Designing a minibinder against TtcA

The target is tRNA 2-thiocytidine(32) synthetase TtcA from Clostridium, possibly a single domain of it: MQRLLGKLRRAVGDFNLIQNGYKIAVVLSGRKDSMVLLHLLKKFQSFSPEKFDLIAITLDTMAVSDFSPLETVCSNINVPLYI

The starting design is a 94-residue minibinder: QNLELTASLRLPRPPDMSDEEFARRLRRTLRRIRRLRREGRLAAEPVDVPPNIVFAGAISEETDDEEIERTAVRLAERMRRRGLPVLFLFFVFD

Predicted starting complex, target first:
Amino acid sequence: MQRLLGKLRRAVGDFNLIQNGYKIAVVLSGRKDSMVLLHLLKKFQSFSPEKFDLIAITLDTMAVSDFSPLETVCSNINVPLYI
Amino acid sequence: QNLELTASLRLPRPPDMSDEEFARRLRRTLRRIRRLRREGRLAAEPVDVPPNIVFAGAISEETDDEEIERTAVRLAERMRRRGLPVLFLFFVFD
Repeated sequence: MQRLLGKLRRAVGDFNLIQNGYKIAVVLSGRKDSMVLLHLLKKFQSFSPEKFDLIAITLDTMAVSDFSPLETVCSNINVPLYI
Repeated sequence: QNLELTASLRLPRPPDMSDEEFARRLRRTLRRIRRLRREGRLAAEPVDVPPNIVFAGAISEETDDEEIERTAVRLAERMRRRGLPVLFLFFVFD
């Protein structure tokens, strides 16, 4: 997590990926890569110089059969989930 | 774990772009992401006008490009119906 977070911070800073006032929706597939991204962005939100809102979204195009694990993860880190 | 963040890309979706044109650009972008990743040249691109809503998605070797396409097209369609510009950020993992 800490190594990934350092890479995210550098990429955001070097390329201006995230700007003040952004409303960022993380697209959750239930696979590890999207879940890692969610946690990275939530942690980054806590110390980012840019102020942005963070939510999660999942769609039926993503072959998720059970939304309960996604709901639990989002609740645990206080990120609203929209389905 | 084994995931390593290698790059990030932006794909803007102007509100007047057709769904078909967006899908073509998305497919081209996904192919470009895979190629540039193999070459070690993948980098973020600036966006001229910041959008109201930004969609962030993960790409890895396990990611199905058809799933990304279906999802991003559906999201772009919803925002077009609302007249909102959108930006897609792709975070690429090893």

The site centres on an exposed target strand, Lys23 to Val27, which pairs with the binder's second strand through backbone hydrogen bonds from Val54 and Ala56. On one side, the binder's first and third strands meet target helices bearing Lys7, Leu8, Val36 and Leu37, and the loop around Leu17. On the other, the binder's second helix lies against target Arg31 and Leu59 to Met62.

All structures and binding effects described here are computed, and none is measured. Mutations are always in the binder. Each mutant is built from and compared with the working design, the best so far, which at first is the starting design.

Mutant 1. With p.Ile53Lys, predicted binding is greatly reduced. Ile53 sits in the binder's pairing strand and only grazes target Lys23, yet the lysine mutant cannot be placed reliably on the target. So light a contact hardly explains the loss. Perhaps the strand depends on a branched, nonpolar side chain here, and a positive charge near Lys23 may add to the cost.

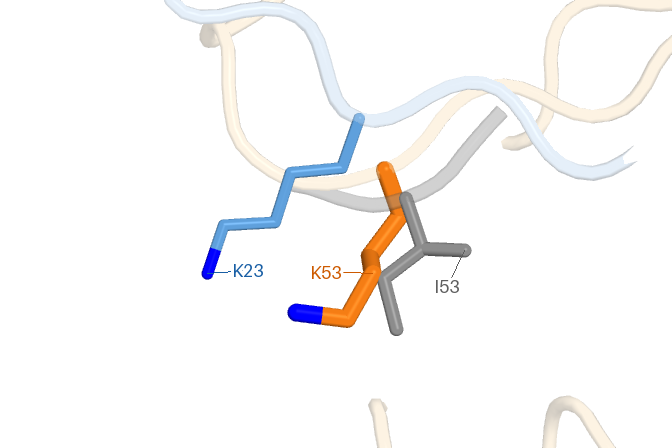
Close-up of p.Ile53Lys near target Lys23, with the old side chain in gray, the new one in orange and target residues in blue. Throughout, dashed lines are the polar contacts of just the one model drawn; a bond that most other predictions lack is treated as absent in the text.

Mutant 2. p.Ala44Arg leaves predicted binding essentially unchanged. Ala44, in a binder loop, rests against target Phe15, and arginine does the same. The position seems to have room for a long side chain but gains nothing from it, so alanine stays.

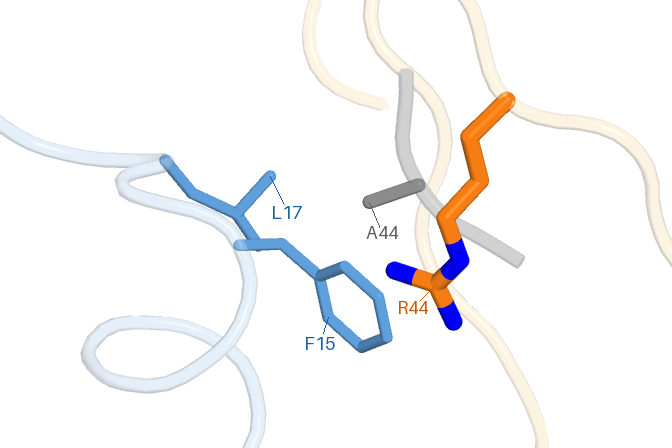
p.Ala44Arg beside target Phe15 and Leu17.

Mutant 3. The p.Ala58Asn mutant is expected to be a much weaker binder. Ala58, further along the pairing strand, fits against target Asp33 and Leu37. With asparagine, no dependable complex emerges. A larger, polar side chain probably crowds a space suited to a methyl group.

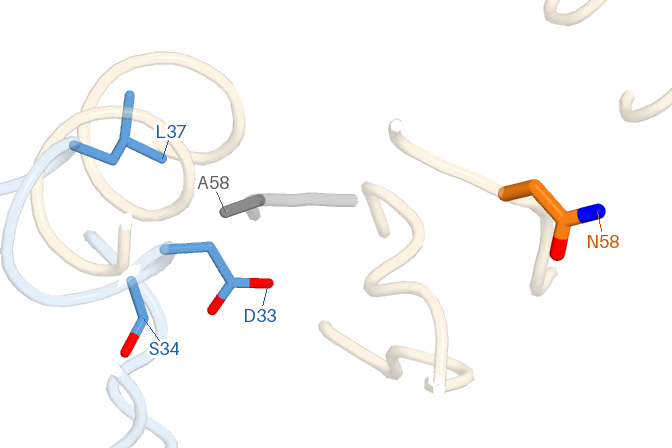
p.Ala58Asn laid onto the working design's pose, with target Asp33, Ser34 and Leu37.

Mutant 4. Predicted binding is sharply reduced by p.Glu67Lys. Glu67, in the binder's second helix, forms a salt bridge with target Arg31 and touches Met62, whereas lysine finds no lasting partner. The binder shifts, its Leu3 leaves target Lys32 and Val36, and its Glu4 loses the salt bridge to target Arg3. The likely cause is that attraction to Arg31 becomes repulsion, with consequences across the interface.

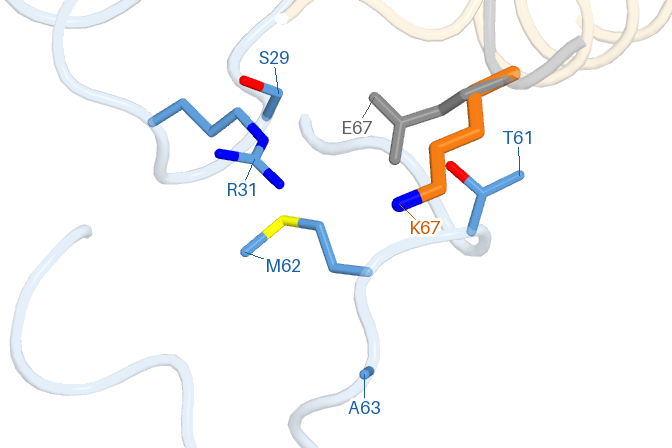
p.Glu67Lys among target Ser29, Arg31, Thr61, Met62 and Ala63.

Mutant 5. p.Ala56Leu is expected to give a far weaker binder. The backbone of binder Ala56 hydrogen-bonds to target Ala25 and Val27, and the leucine mutant has no convincing bound arrangement. Leucine has the same backbone groups, so its bulk is the probable problem: paired strands must come close, and an oversized side chain can hold them apart.

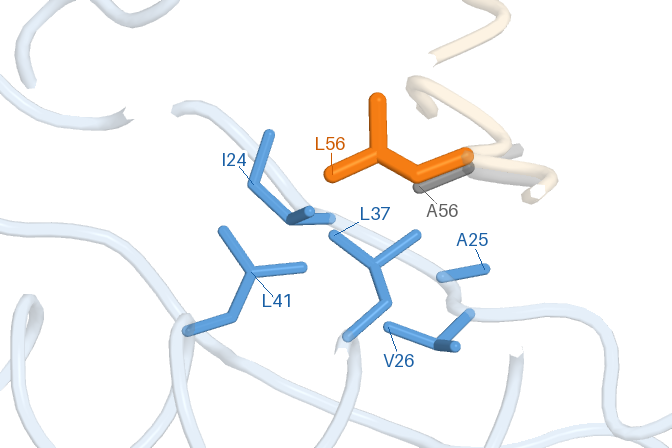
p.Ala56Leu with target Ile24 to Val26, Leu37 and Leu41.

Mutant 6. For p.Asn52Glu + p.Ile53Gln + p.Leu75Val, predicted binding is much reduced. Binder loop residue 52 still only brushes target Lys23, while Gln53 gains a hydrogen bond to that residue's backbone. In the second helix, Leu75 lies against target Leu59, but the shorter valine scarcely reaches Leu59 or Val27. Binder Arg70 and Thr71 also lose target Thr61, and Thr71 loses Met62. A loosened helix and the removal of Ile53 could both matter, though their shares cannot be separated.

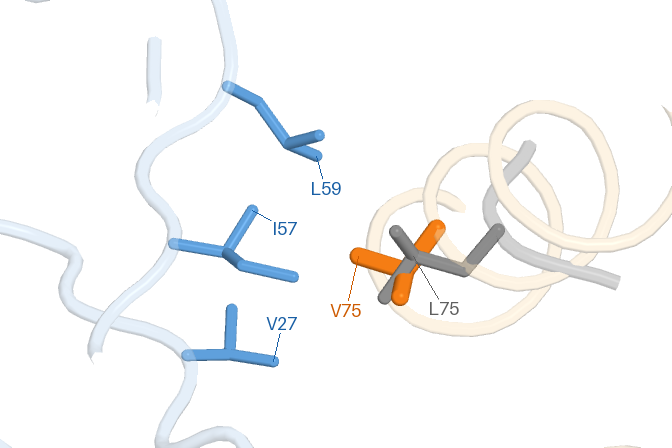
The p.Leu75Val part of this mutant, with target Val27, Ile57 and Leu59.

Mutant 7. Combining p.Phe55Tyr + p.Glu67Lys + p.Phe91His makes for a much weaker predicted binder. Binder Phe55 covers target Ala25 and Val27, and Phe91, in the third strand, meets target Leu8 and Leu37. Both rings become more polar against nonpolar partners, and no reliable complex is found. Since the charge reversal at 67 is damaging alone, neither ring change can be judged from this result.

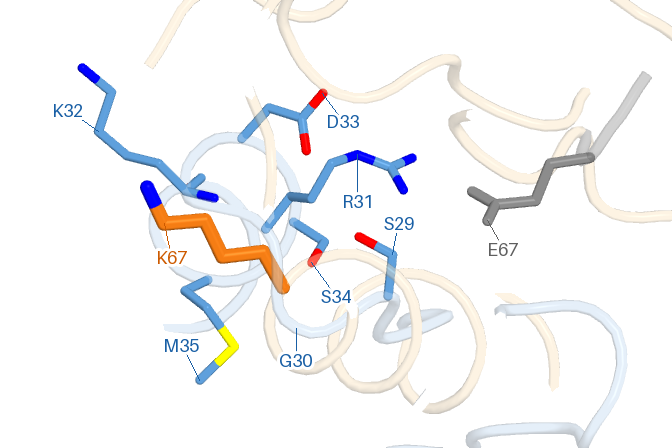
p.Glu67Lys laid onto the working design's pose, beside target Ser29 to Met35.

Mutant 8. With p.Leu42Ala, predicted binding is improved. Leu42, in a binder loop, makes no persistent contact with the target, but alanine settles against target Phe15. Binder Ile53 also comes to rest on target Ala25, while binder Arg74 loses target Leu59. The smaller side chain may let the loop sit closer. This mutant becomes the working design.

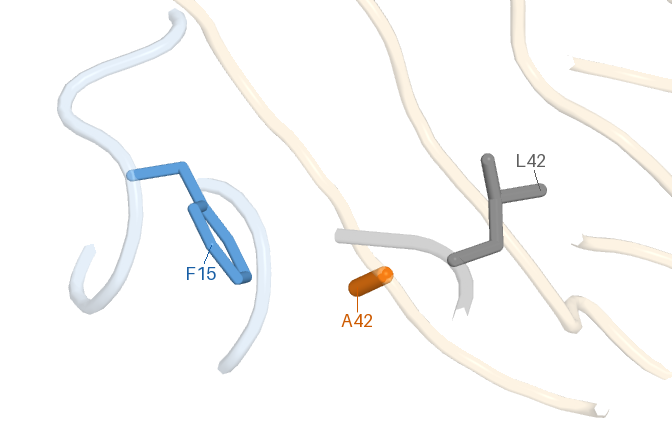
p.Leu42Ala near target Phe15, with the old binder laid onto the new pose.

Mutant 9. Predicted binding is about the same after p.Leu3Asn. Leu3, in the binder's N-terminal loop, touches target Lys32, Asp33 and Val36. Asparagine gives these up and merely skims target Leu4, while binder Leu89 gains contact with target Leu17. Either the Leu3 contacts are worth little or the gain offsets them. The mutation is not kept.

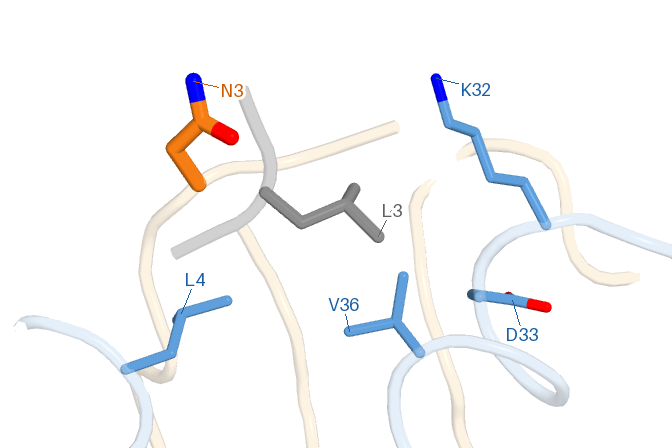
p.Leu3Asn with target Leu4, Lys32, Asp33 and Val36.

Mutant 10. The mutant p.Ile53Lys + p.Phe55Leu + p.Ser60Asn is expected to be a far weaker binder. In the working design, Ile53 and Phe55 together cover target Ala25, Phe55 reaches Val27, and loop residue Ser60 hydrogen-bonds to target Asp33. The mutant yields no trustworthy complex. Lysine at 53 may be enough to explain this, given mutant 1, so the other mutations remain unjudged.

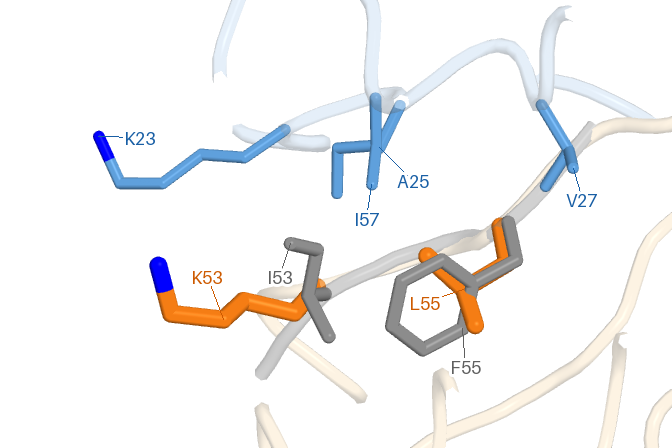
p.Phe55Leu and p.Ile53Lys facing target Lys23, Ala25, Val27 and Ile57.

Mutant 11. p.Ile53Ala also greatly reduces predicted binding. Binder Ile53 lies on target Ala25, and with alanine the binder has no well-defined place on the target. Alanine is uncharged, so repulsion cannot be the whole story at this position. What lysine, glutamine and alanine all lack is isoleucine's branched, nonpolar bulk, which plausibly steadies the strand and its packing.

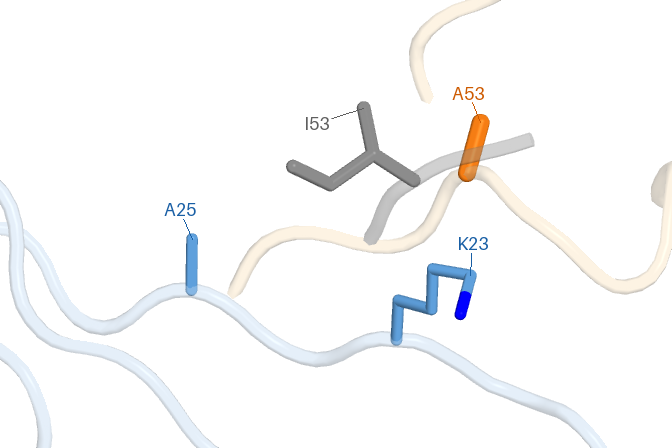
p.Ile53Ala next to target Lys23 and Ala25.

Mutant 12. A much weaker binder is expected from p.Leu75Lys + p.Phe91Met + p.Phe93Met. Binder Leu75 contacts target Leu59. In the third strand, Phe91 meets target Leu8, Leu17 and Leu37, and Phe93 meets Val36, Leu37 and Leu40. No credible complex remains after the changes. A charge at a nonpolar contact and the exchange of rigid rings for flexible chains are both plausible costs, but neither is tested alone.

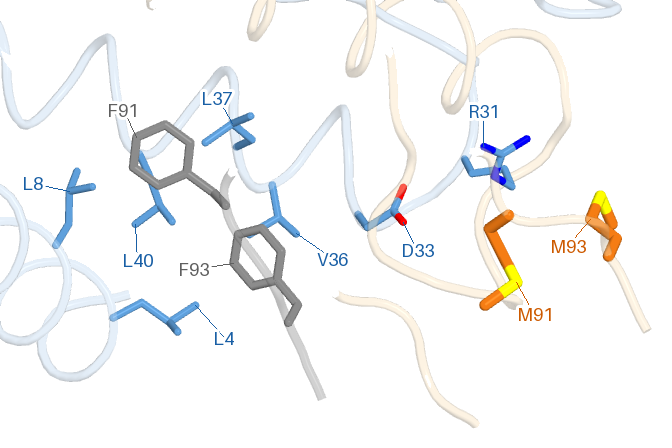
p.Phe91Met and p.Phe93Met laid onto the working design's pose, with target residues including Leu8, Val36, Leu37 and Leu40.

Mutant 13. p.Leu3Ile makes no real difference to predicted binding. Isoleucine keeps the contact with target Lys32 and trades Asp33 and Val36 for target Leu4. Together with the asparagine result, this suggests that the binder's N-terminal loop is adaptable. Leucine is retained.

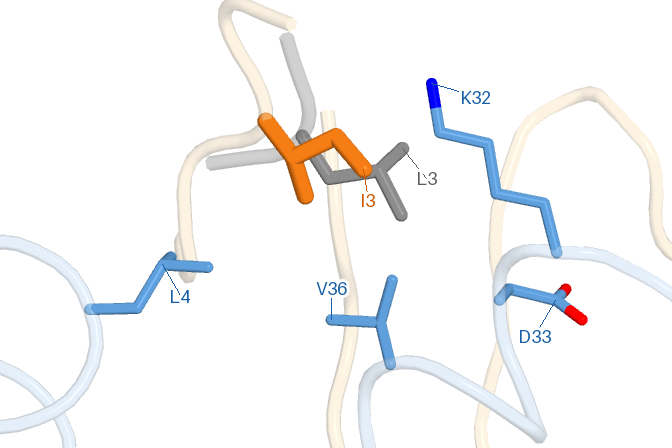
p.Leu3Ile with target Leu4, Lys32, Asp33 and Val36.

Mutant 14. Under p.Gln1Glu + p.Pro51Leu + p.Leu89Gln, predicted binding is heavily reduced. Binder Gln1 is only in glancing contact with target Lys32, as is third-strand Leu89 with target Leu17 and Ile18, while Pro51 leans on target Tyr22. The mutant cannot be positioned with confidence. Losing proline may loosen the loop before the pairing strand, and glutamine may suit its nonpolar surroundings poorly, but the cause is unresolved.

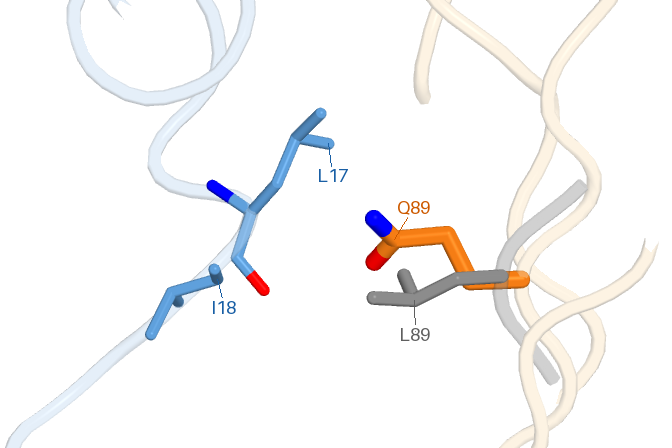
The p.Leu89Gln part of this mutant, near target Leu17 and Ile18.

Mutant 15. The p.Asn52Gly mutant is expected to be a stronger binder. Both residues are at the very edge of contact with target Lys23, and the only other difference is that binder Phe93 loses target Leu40, so contacts do not explain the gain. Glycine can adopt unusual backbone angles and may ease the turn into the pairing strand. The working design now carries Ala42 and Gly52.

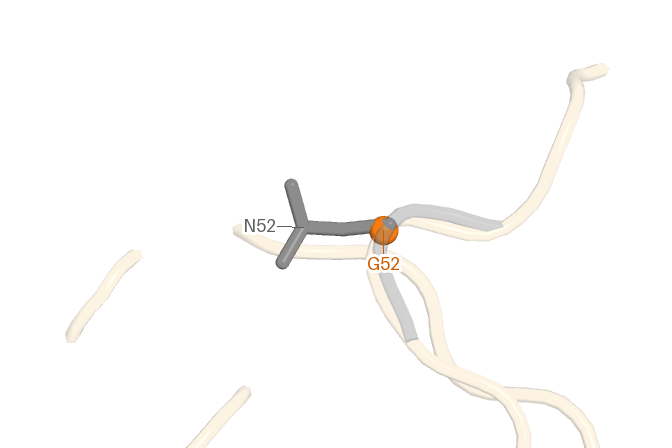
p.Asn52Gly, with no target residue close enough to be drawn.

Mutant 16. Predicted binding is improved with p.Ser8Val + p.Ser60Thr + p.Met79Ala. In the binder's first strand, Val8 keeps serine's contact with target Leu17 and offers it a more nonpolar surface. Thr60 stays against target Asp33 without serine's hydrogen bond, and helix residue 79 has no regular target contact before or after. Binder Arg10 gains a hydrogen bond to the backbone of target Phe15 and loses one to Tyr22. Binder Leu75 gains target Val27, while Leu3 loses Lys32 and Ala42 loses Phe15. No single mutation can be credited, and all three enter the working design.

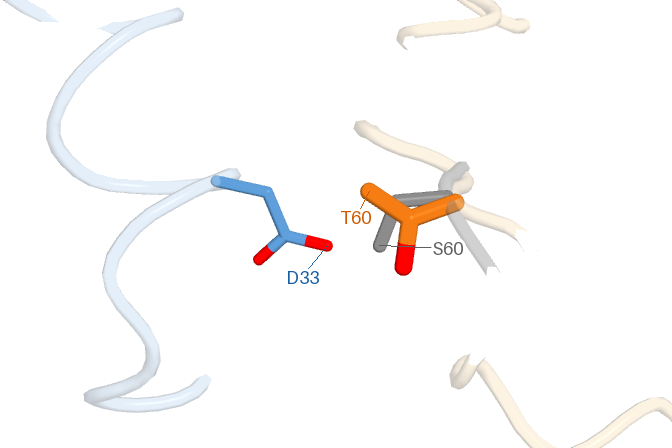
The p.Ser60Thr part of this mutant, beside target Asp33.

Mutant 17. With p.Arg13Phe, predicted binding is effectively unchanged. Neither side chain at this position in the binder's first strand holds a contact with the target, which probably explains why so large a chemical change matters so little. Arginine stays.

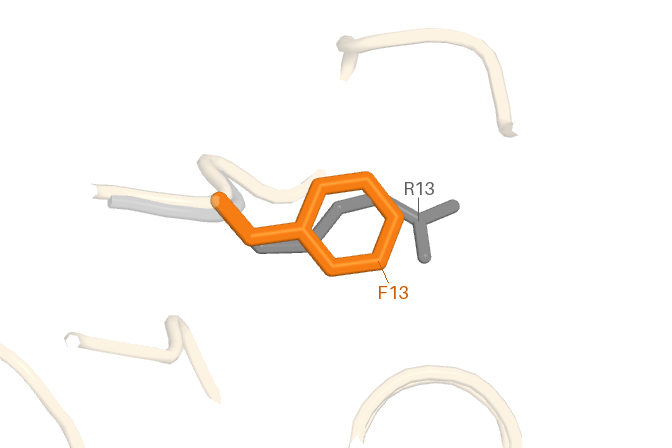
p.Arg13Phe, with no target residue near enough to appear.

The best design overall is mutant 16, which carries p.Ser8Val + p.Leu42Ala + p.Asn52Gly + p.Ser60Thr + p.Met79Ala. It is expected to be a much stronger binder than the starting design, and its interface is predicted with confidence.

Its sequence is: QNLELTAVLRLPRPPDMSDEEFARRLRRTLRRIRRLRREGRAAAEPVDVPPGIVFAGAITEETDDEEIERTAVRLAERARRRGLPVLFLFFVFD

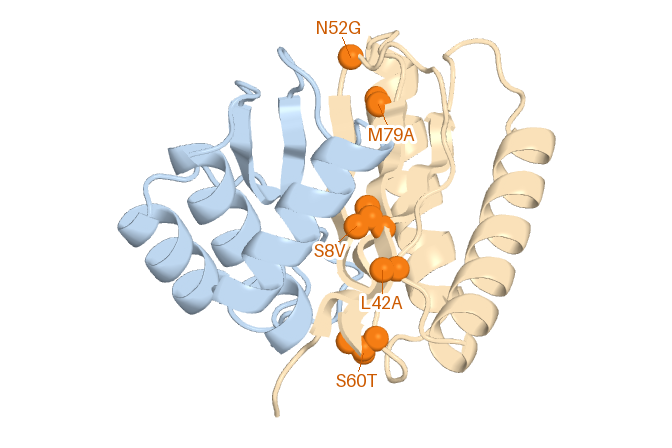
The whole final complex, with the target in pale blue, the binder in pale orange and side chains that differ from the start as orange spheres.

For this target, the predictions favor a binder strand that pairs closely with target Lys23 to Val27 through the backbones of Val54 and Ala56. That strand does best with small side chains at 56 and 58, isoleucine at 53 and glycine just before it at 52. An acid at binder position 67 is favored opposite target Arg31. The final model also has salt bridges from binder Glu4 to target Arg3 and Lys7, and from binder Arg74 to target Asp60, though these are not tested by mutation.

Around the strand, the models favor nonpolar cover: binder Phe55 and Leu75 over target Val27, Phe91 and Phe93 around target Leu37, Pro51 against target Tyr22 and Val8 against target Leu17. The evidence for these comes only from combined mutations. Alanine is preferred to leucine at binder position 42, while positions 3, 13 and 44 accept the replacements tried. The changes to avoid are added bulk at 56 or 58, a positive charge facing target Arg31, and the loss of Ile53, however modest its contacts look.